Q: The target is a YlxR domain-containing protein from Rhodothermus marinus: MSKKHVPIRSCVVCRTRRPKHELVRIVRRPDGRVELDPEQKKPGRGAYLCPQPSCWKLKAVIPRLQRALRTELDAEARAALAAWTERMQRATPADAGT

The starting antibody Fv is: VH: QVQLQESGPGLVAPSQSLSITCTVSGFSLSEFSVNWVRQPPGKGLEWLGMIDYNGDTSYNSALKSRLSISKDNSKSQVFLKMNSLHTDDTARYYCARQILFSFNYWGQGTTLTVSS VL: DIVLTQSPASLSASVGETVTITCRASGNAGNFLAWYQQKQGKSPQLLVYYAFFRRDGVPSRFSGSGSGTQYSLKINSLQPDDFGSYYCQHYNNNLHTFGGGTKLEIK

Predicted structure:
Amino acid sequence: MSKKHVPIRSCVVCRTRRPKHELVRIVRRPDGRVELDPEQKKPGRGAYLCPQPSCWKLKAVIPRLQRALRTELDAEARAALAAWTERMQRATPADAGT
Amino acid sequence: QVQLQESGPGLVAPSQSLSITCTVSGFSLSEFSVNWVRQPPGKGLEWLGMIDYNGDTSYNSALKSRLSISKDNSKSQVFLKMNSLHTDDTARYYCARQILFSFNYWGQGTTLTVSS
Amino acid sequence: DIVLTQSPASLSASVGETVTITCRASGNAGNFLAWYQQKQGKSPQLLVYYAFFRRDGVPSRFSGSGSGTQYSLKINSLQPDDFGSYYCQHYNNNLHTFGGGTKLEIK
Repeated sequence: MSKKHVPIRSCVVCRTRRPKHELVRIVRRPDGRVELDPEQKKPGRGAYLCPQPSCWKLKAVIPRLQRALRTELDAEARAALAAWTERMQRATPADAGT
Repeated sequence: QVQLQESGPGLVAPSQSLSITCTVSGFSLSEFSVNWVRQPPGKGLEWLGMIDYNGDTSYNSALKSRLSISKDNSKSQVFLKMNSLHTDDTARYYCARQILFSFNYWGQGTTLTVSS
Repeated sequence: DIVLTQSPASLSASVGETVTITCRASGNAGNFLAWYQQKQGKSPQLLVYYAFFRRDGVPSRFSGSGSGTQYSLKINSLQPDDFGSYYCQHYNNNLHTFGGGTKLEIK
């Protein structure tokens, strides 16, 4: 073993594998709170999503996030997630013409 | 605890070549991409290029014929080389760490003066 | 390649005012747009990721918005520490581009 491996994670929604730092992290803190962690600095169990609108549909995200974080999302966490998904869904379409 | 620090020659004559080193600590170059950005005196920021966690590079299209970025993961160093220097290359040169395609940590920069 | 046009190029404002800085992309922009603050003599500091994620520690009076080709950074209730230069930056296809910058000066 002579090379350090790049940390790779799967998006909890689309299952695409990407370098960890190209994904948006959501963390379950040791105290149980669920937070957005874009700089990936917060302690706790992490779940990762692609930064693209198709992976941020609230109805798809909730069950996948609950499975990955091994917790039910309370009302506060669901409200935060709804706000995040709404903002993520306003993303500009990918480059369609060059 | 994440730190980046640039070091370079300070003053270089036109037509010569530049080598600037970015030394990093608190993270691994095998996990993060590093970007080079410059800023001429009194002017805005200009992206020069990047080297990703795999060692693959990309460059500003206007400058790519003169630029080379490389790294040594074991020394925690990233290298910027630029050939055929002009006085217009006078600037402060920064290295920065990338996350979510944004630059969350920057070095303090090093000034290059290209003077005849 | 995407060109980012920031406006205004400079702006004078008083403490307590609300200002908006815009960044217009020449086309085909994704939401991989970031905002940076640069105080005189210092390195740039990241404020906002992905058009609207505020970096931890950035005051809530800063907000990013936009989609398509038009993006904005709004600063409510300006404080003395907010004066300096602001840059947008976009990523697409392994290329980064900065806007020309906006200098925010105290009136």

Where do they meet?

A: The heavy chain (HC) covers the target's H21–V24 stretch, the light chain (LC) meets the helix bearing R87 and M88, and both reach the E39 loop. Numbering runs sequentially along each chain, and residues without a chain label are the target's. All structures and binding effects here are model predictions, so experiments might disagree.

Q: With the start as the reference, the first candidate has HC F32Y, S33H and I99F. HC F32 touches H21, HC S33 has no steady partner, and HC I99 touches H21, E39 and Q40. Is predicted binding unchanged?

A: No, it falls sharply, and no reliable pose emerges. Three larger side chains may crowd the area around H21.

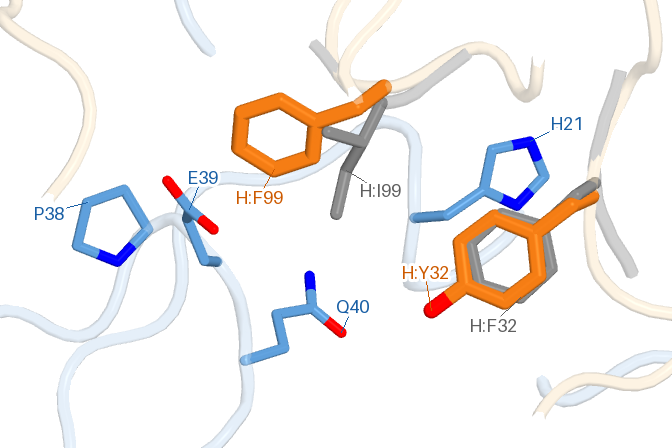
HC I99F and F32Y near H21, E39 and Q40, with old side chains gray, new ones orange and target residues blue. Dashes in these pictures mark polar contacts in a single prediction; only those that persist from model to model count as bonds in the text.

Q: Next come HC F101N, LC N28H and LC F52Y, whose original residues respectively touch E22, graze D95, and lie against R87 and M88. Stronger or weaker?

A: Weaker, as modelled. LC H28 reaches P93 and A96, and LC Y52 hydrogen-bonds to R90's backbone but leaves M88. HC N101 loses E22, and LC Y50 loses its hydrogen bond to P51's backbone. The losses apparently outweigh the gains.

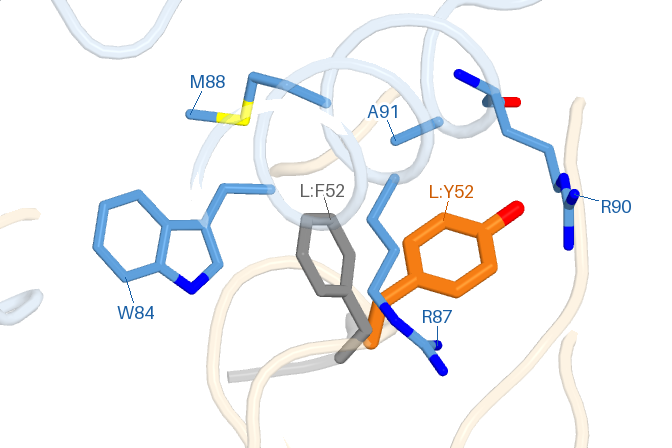
LC F52Y beside R87, M88, R90 and A91.

Q: HC Y53 touches V6 and P19, and LC F32 touches P51. HC L100 shares a backbone hydrogen bond with H21 and nestles among E22–V24, P38 and P51. Are HC Y53F, HC L100F and LC F32Y neutral together?

A: No, they are predicted to be very detrimental, leaving no dependable pose. A ring may not fit that leucine's niche.

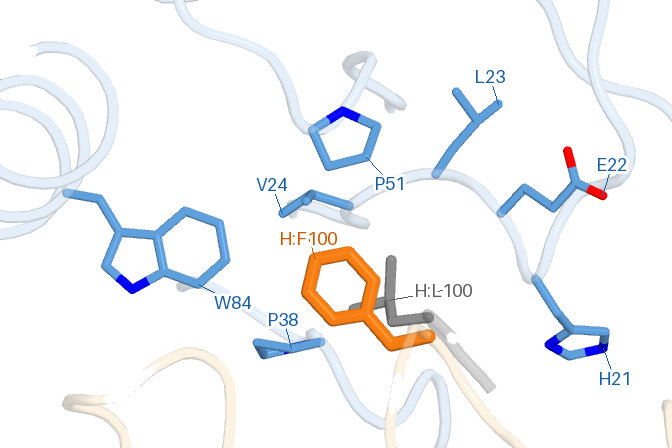
HC L100F among H21–V24, P38 and P51.

Q: Consider HC S30T, HC I99L and LC A29V. The serine touches K4, the isoleucine H21, E39 and Q40, and the alanine nothing steadily. Does this candidate hold on more tightly?

A: Seemingly not; its predicted grip loosens. HC L99 misses Q40, HC N104 loses its hydrogen bond to E39, and LC D56 loses its salt bridge with K42. That aspartate now nears E39, where like charges probably repel.

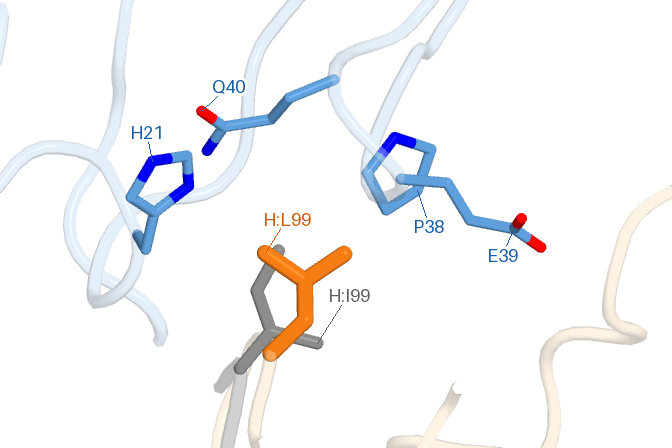
HC I99L near H21, E39 and Q40.

Q: HC E31 rests on P7, HC N104 hydrogen-bonds to E39, and LC F32 meets P51. Do HC E31M, HC N104D and LC F32L leave binding unchanged?

A: No, computed binding drops steeply, with no trustworthy pose. Aspartate cannot donate asparagine's hydrogen bond and may repel E39.

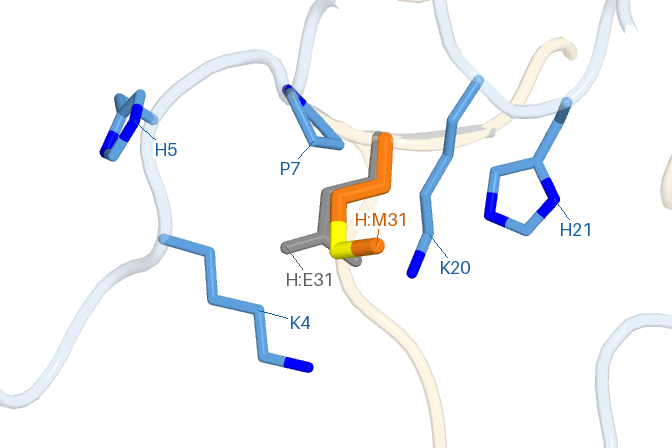
HC E31M near K4, P7 and H21.

Q: What about HC F32Y, HC N104D and LC F32Y, at contacts with H21, E39 and P51 respectively: stronger or weaker?

A: Much weaker in the prediction, and the pose is uncertain. The same charge clash is plausible, though either added hydroxyl could contribute.

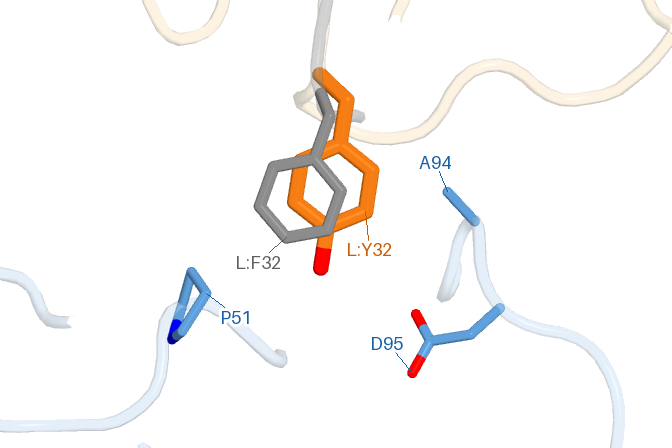
LC F32Y near P51, A94 and D95.

Q: Take HC F101Y, LC N28E and LC F52D, where the old residues meet E22, D95 faintly, and R87 with M88. Is that neutral?

A: No, it is modelled as detrimental. LC D52 forms a salt bridge with R87 but gives up M88, while the other new residues find no steady partner. LC Y50 also leaves P51. An exposed ion pair may poorly repay lost hydrophobic packing.

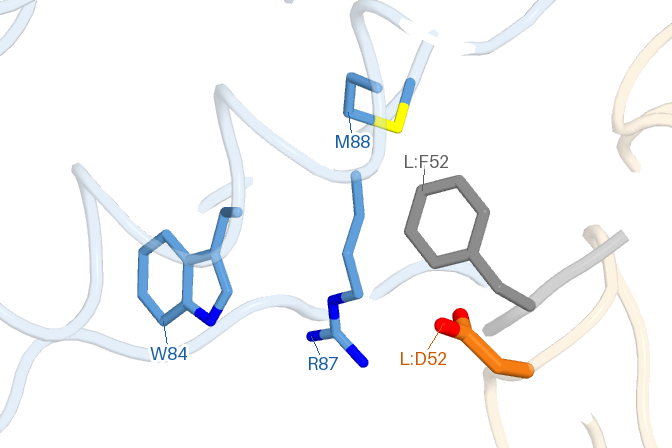
LC F52D beside W84, R87 and M88.

Q: HC S30T and I99L return, at contacts with K4 and with H21, E39 and Q40. They join LC F53L, whose phenylalanine covers L36 and M88. A tighter hold?

A: Seemingly not; the predicted hold slackens. LC L53 touches W84 instead. Again Q40 contact and HC N104's hydrogen bond disappear, and LC D56 nears E39, suggesting that the shared swaps disturb this loop.

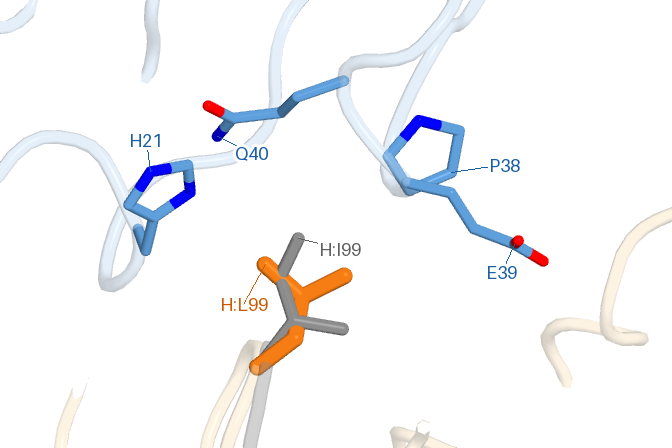
HC I99L beside H21 and P38–Q40.

Q: LC Y50 touches M88 and P51, hydrogen-bonding to the latter's backbone. LC F52 meets R87 and M88, and LC D56 pairs with K42. Do LC Y50F, F52R and D56E leave binding unchanged?

A: No, predicted binding plunges, without a credible pose. A hydrogen-bonding hydroxyl is gone, and the arginine may repel R87.

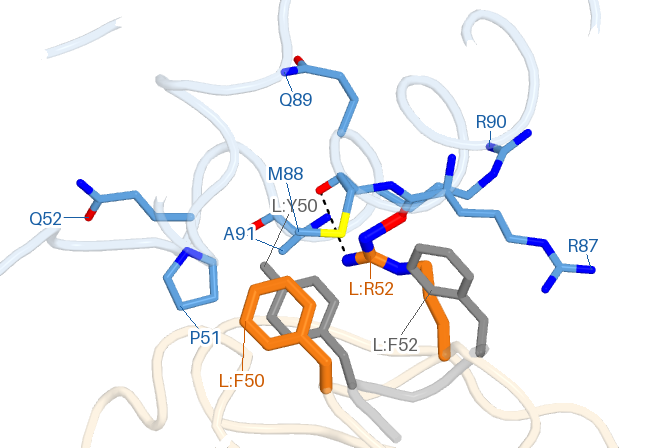
LC F52R and Y50F near P51, R87 and M88.

Q: Now HC Y53F, LC Y50E and LC R55G. The originals respectively touch V6 and P19, touch P51 and M88, and form a salt bridge with E39. Stronger or weaker?

A: Far weaker, computationally, with no settled pose. Removing both a ring from a nonpolar patch and E39's charge partner probably costs too much.

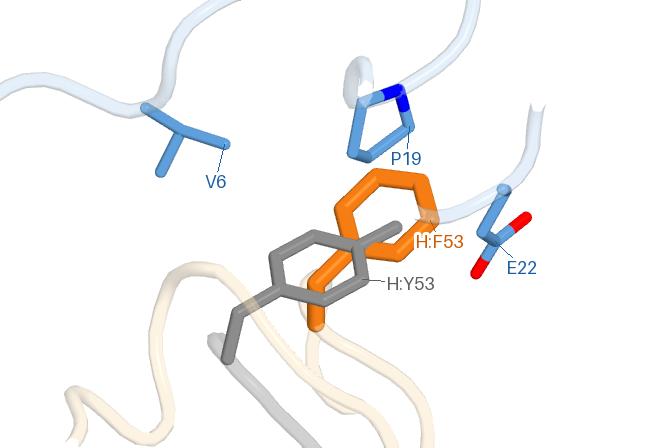
HC Y53F near V6, P19 and E22.

Q: Are HC Y53R, HC N104S and LC F52R neutral, replacing residues that meet V6 and P19, E39, and R87 and M88?

A: No, they are predicted to do severe harm, and the pose is unreliable. Charges replace rings at largely nonpolar contacts, and serine may fall short of E39.

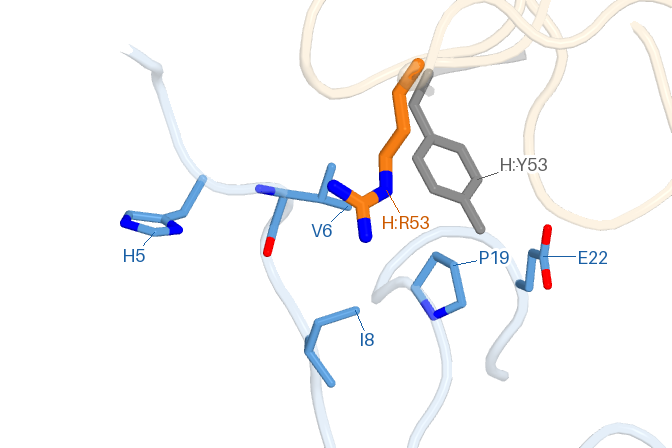
HC Y53R, laid onto the reference's pose, near V6, P19 and E22.

Q: HC S33 and LC Y91 lack steady partners, while HC F101 touches E22. Do HC S33R, HC F101N and LC Y91F tighten the hold?

A: Seemingly yes, by prediction, and this candidate becomes the reference. HC R33 forms a salt bridge with E22, while the other two make no steady contact. The charge pairing may offset losses, including LC Y50's hydrogen bond, but no swap is tested alone.

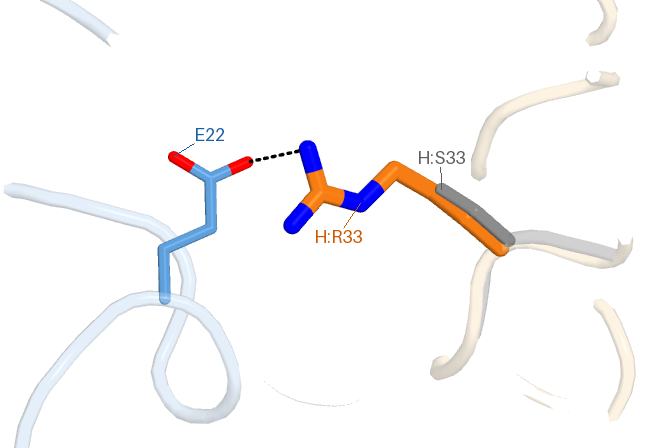
HC S33R beside E22.

Q: On that reference, HC S30 touches K4, HC R33 pairs with E22, and LC H96 has no steady partner. Do HC S30T, HC R33D and LC H96Y leave binding unchanged?

A: No, modelled binding falls heavily, with no convincing pose. Reversing the charge facing E22 probably turns attraction into repulsion.

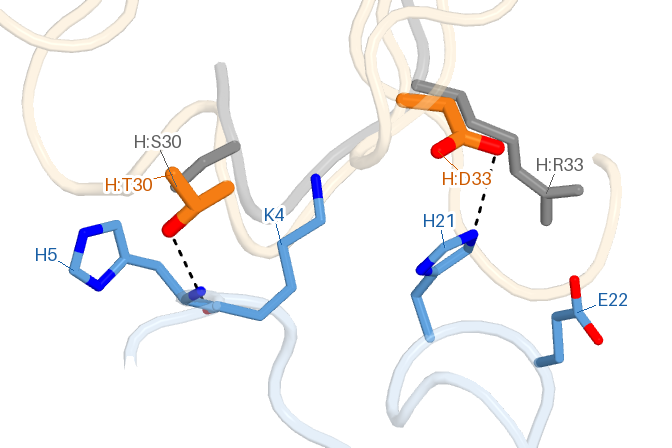
HC S30T and R33D near K4, H21 and E22.

Q: Here HC I99 touches H21, LC F32 touches A94, and LC F91 has no stable contact. With HC I99F, LC F32Y and LC F91Y, stronger or weaker?

A: Weaker, the prediction says. HC F99 trades H21 for P38 and E39, neither tyrosine holds a contact, and HC L100 loses its backbone hydrogen bond. The bulkier residue at HC 99 may displace its neighbour.

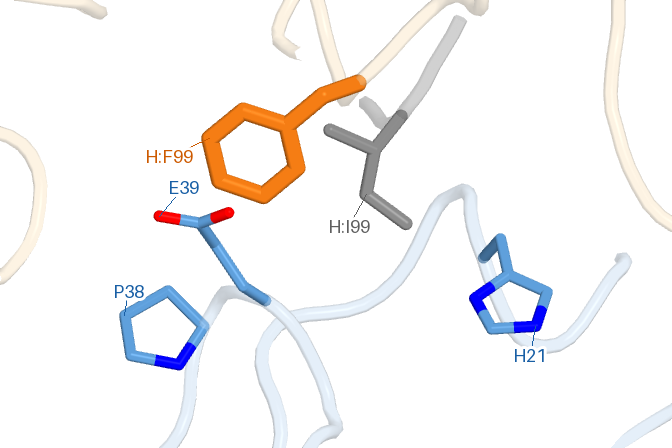
HC I99F near H21, P38 and E39.

Q: HC F32 touches H21, framework residue LC Y49 touches P38, and LC F52 meets R87, M88 and A91. Are HC F32T, LC Y49F and LC F52W neutral?

A: No, they are predicted to be beneficial, giving a new reference. HC T32 keeps H21, LC F49 adds E39, and LC W52 spans L36, W84, R87 and M88. Tryptophan's broad ring plausibly covers this patch better, though the three swaps share the credit.

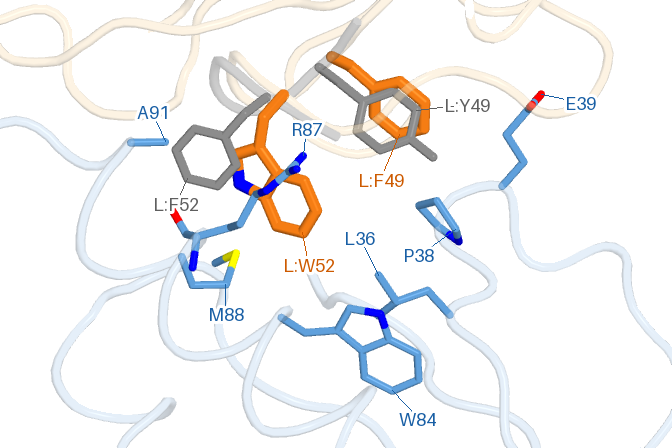
LC F52W and Y49F among L36, P38, E39, W84, R87 and M88.

Q: HC Y53 now hydrogen-bonds to E22 besides touching V6 and P19. HC N104 bonds to E39, and LC F32 meets P51. Do HC Y53F, HC N104D and LC F32Y hold on more tightly?

A: Seemingly not; the predicted grip loosens greatly, with no clear pose. Both target glutamates lose a hydrogen-bond donor, which may explain it.

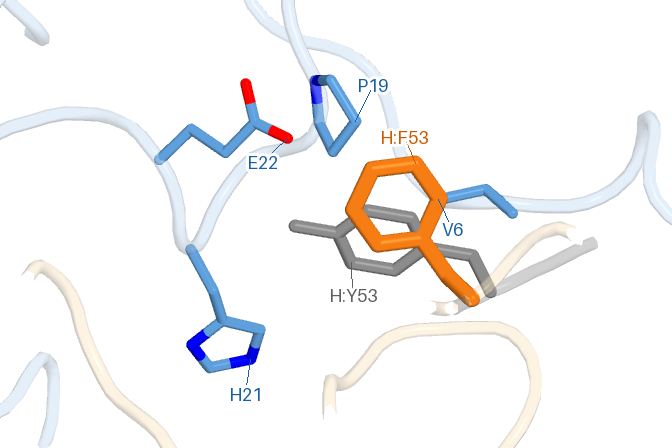
HC Y53F near V6, P19, H21 and E22.

Q: Which design comes out best overall?

A: The one carrying HC F32T, S33R and F101N with LC Y49F, F52W and Y91F. Its predicted binding far exceeds the start's, with moderate confidence in the interface.

Its sequence is: VH: QVQLQESGPGLVAPSQSLSITCTVSGFSLSETRVNWVRQPPGKGLEWLGMIDYNGDTSYNSALKSRLSISKDNSKSQVFLKMNSLHTDDTARYYCARQILNSFNYWGQGTTLTVSS VL: DIVLTQSPASLSASVGETVTITCRASGNAGNFLAWYQQKQGKSPQLLVFYAWFRRDGVPSRFSGSGSGTQYSLKINSLQPDDFGSYYCQHFNNNLHTFGGGTKLEIK

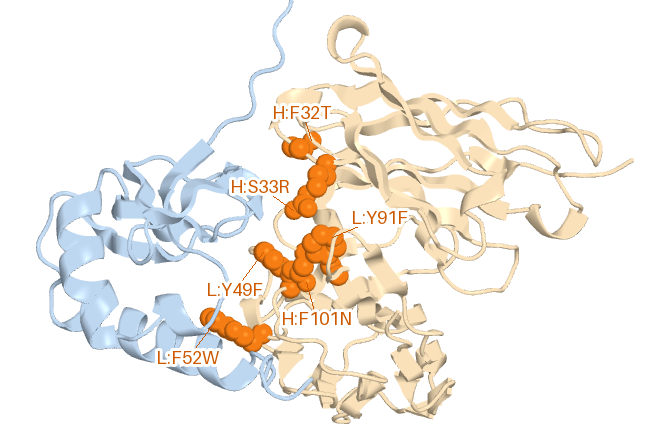
The whole final complex, with the target pale blue, the binder pale orange and changed side chains as orange spheres.

Q: What does this target want from a binder?

A: The predictions favor positive charges and hydrogen-bond donors at its glutamates: HC R33 and Y53 for E22, and HC N104 and LC R55 for E39. LC D56 complements K42. They also favor aliphatic HC I99 and L100 against H21–V24, and aromatic LC F49, Y50, W52 and F53 across L36, P38, P51 and the M88 helix.

They disfavor acids facing either glutamate, charges at LC 52, phenylalanine at HC 99 or 100, and replacing HC Y53 or LC F32. Because the swaps come in groups, each of these preferences remains an inference.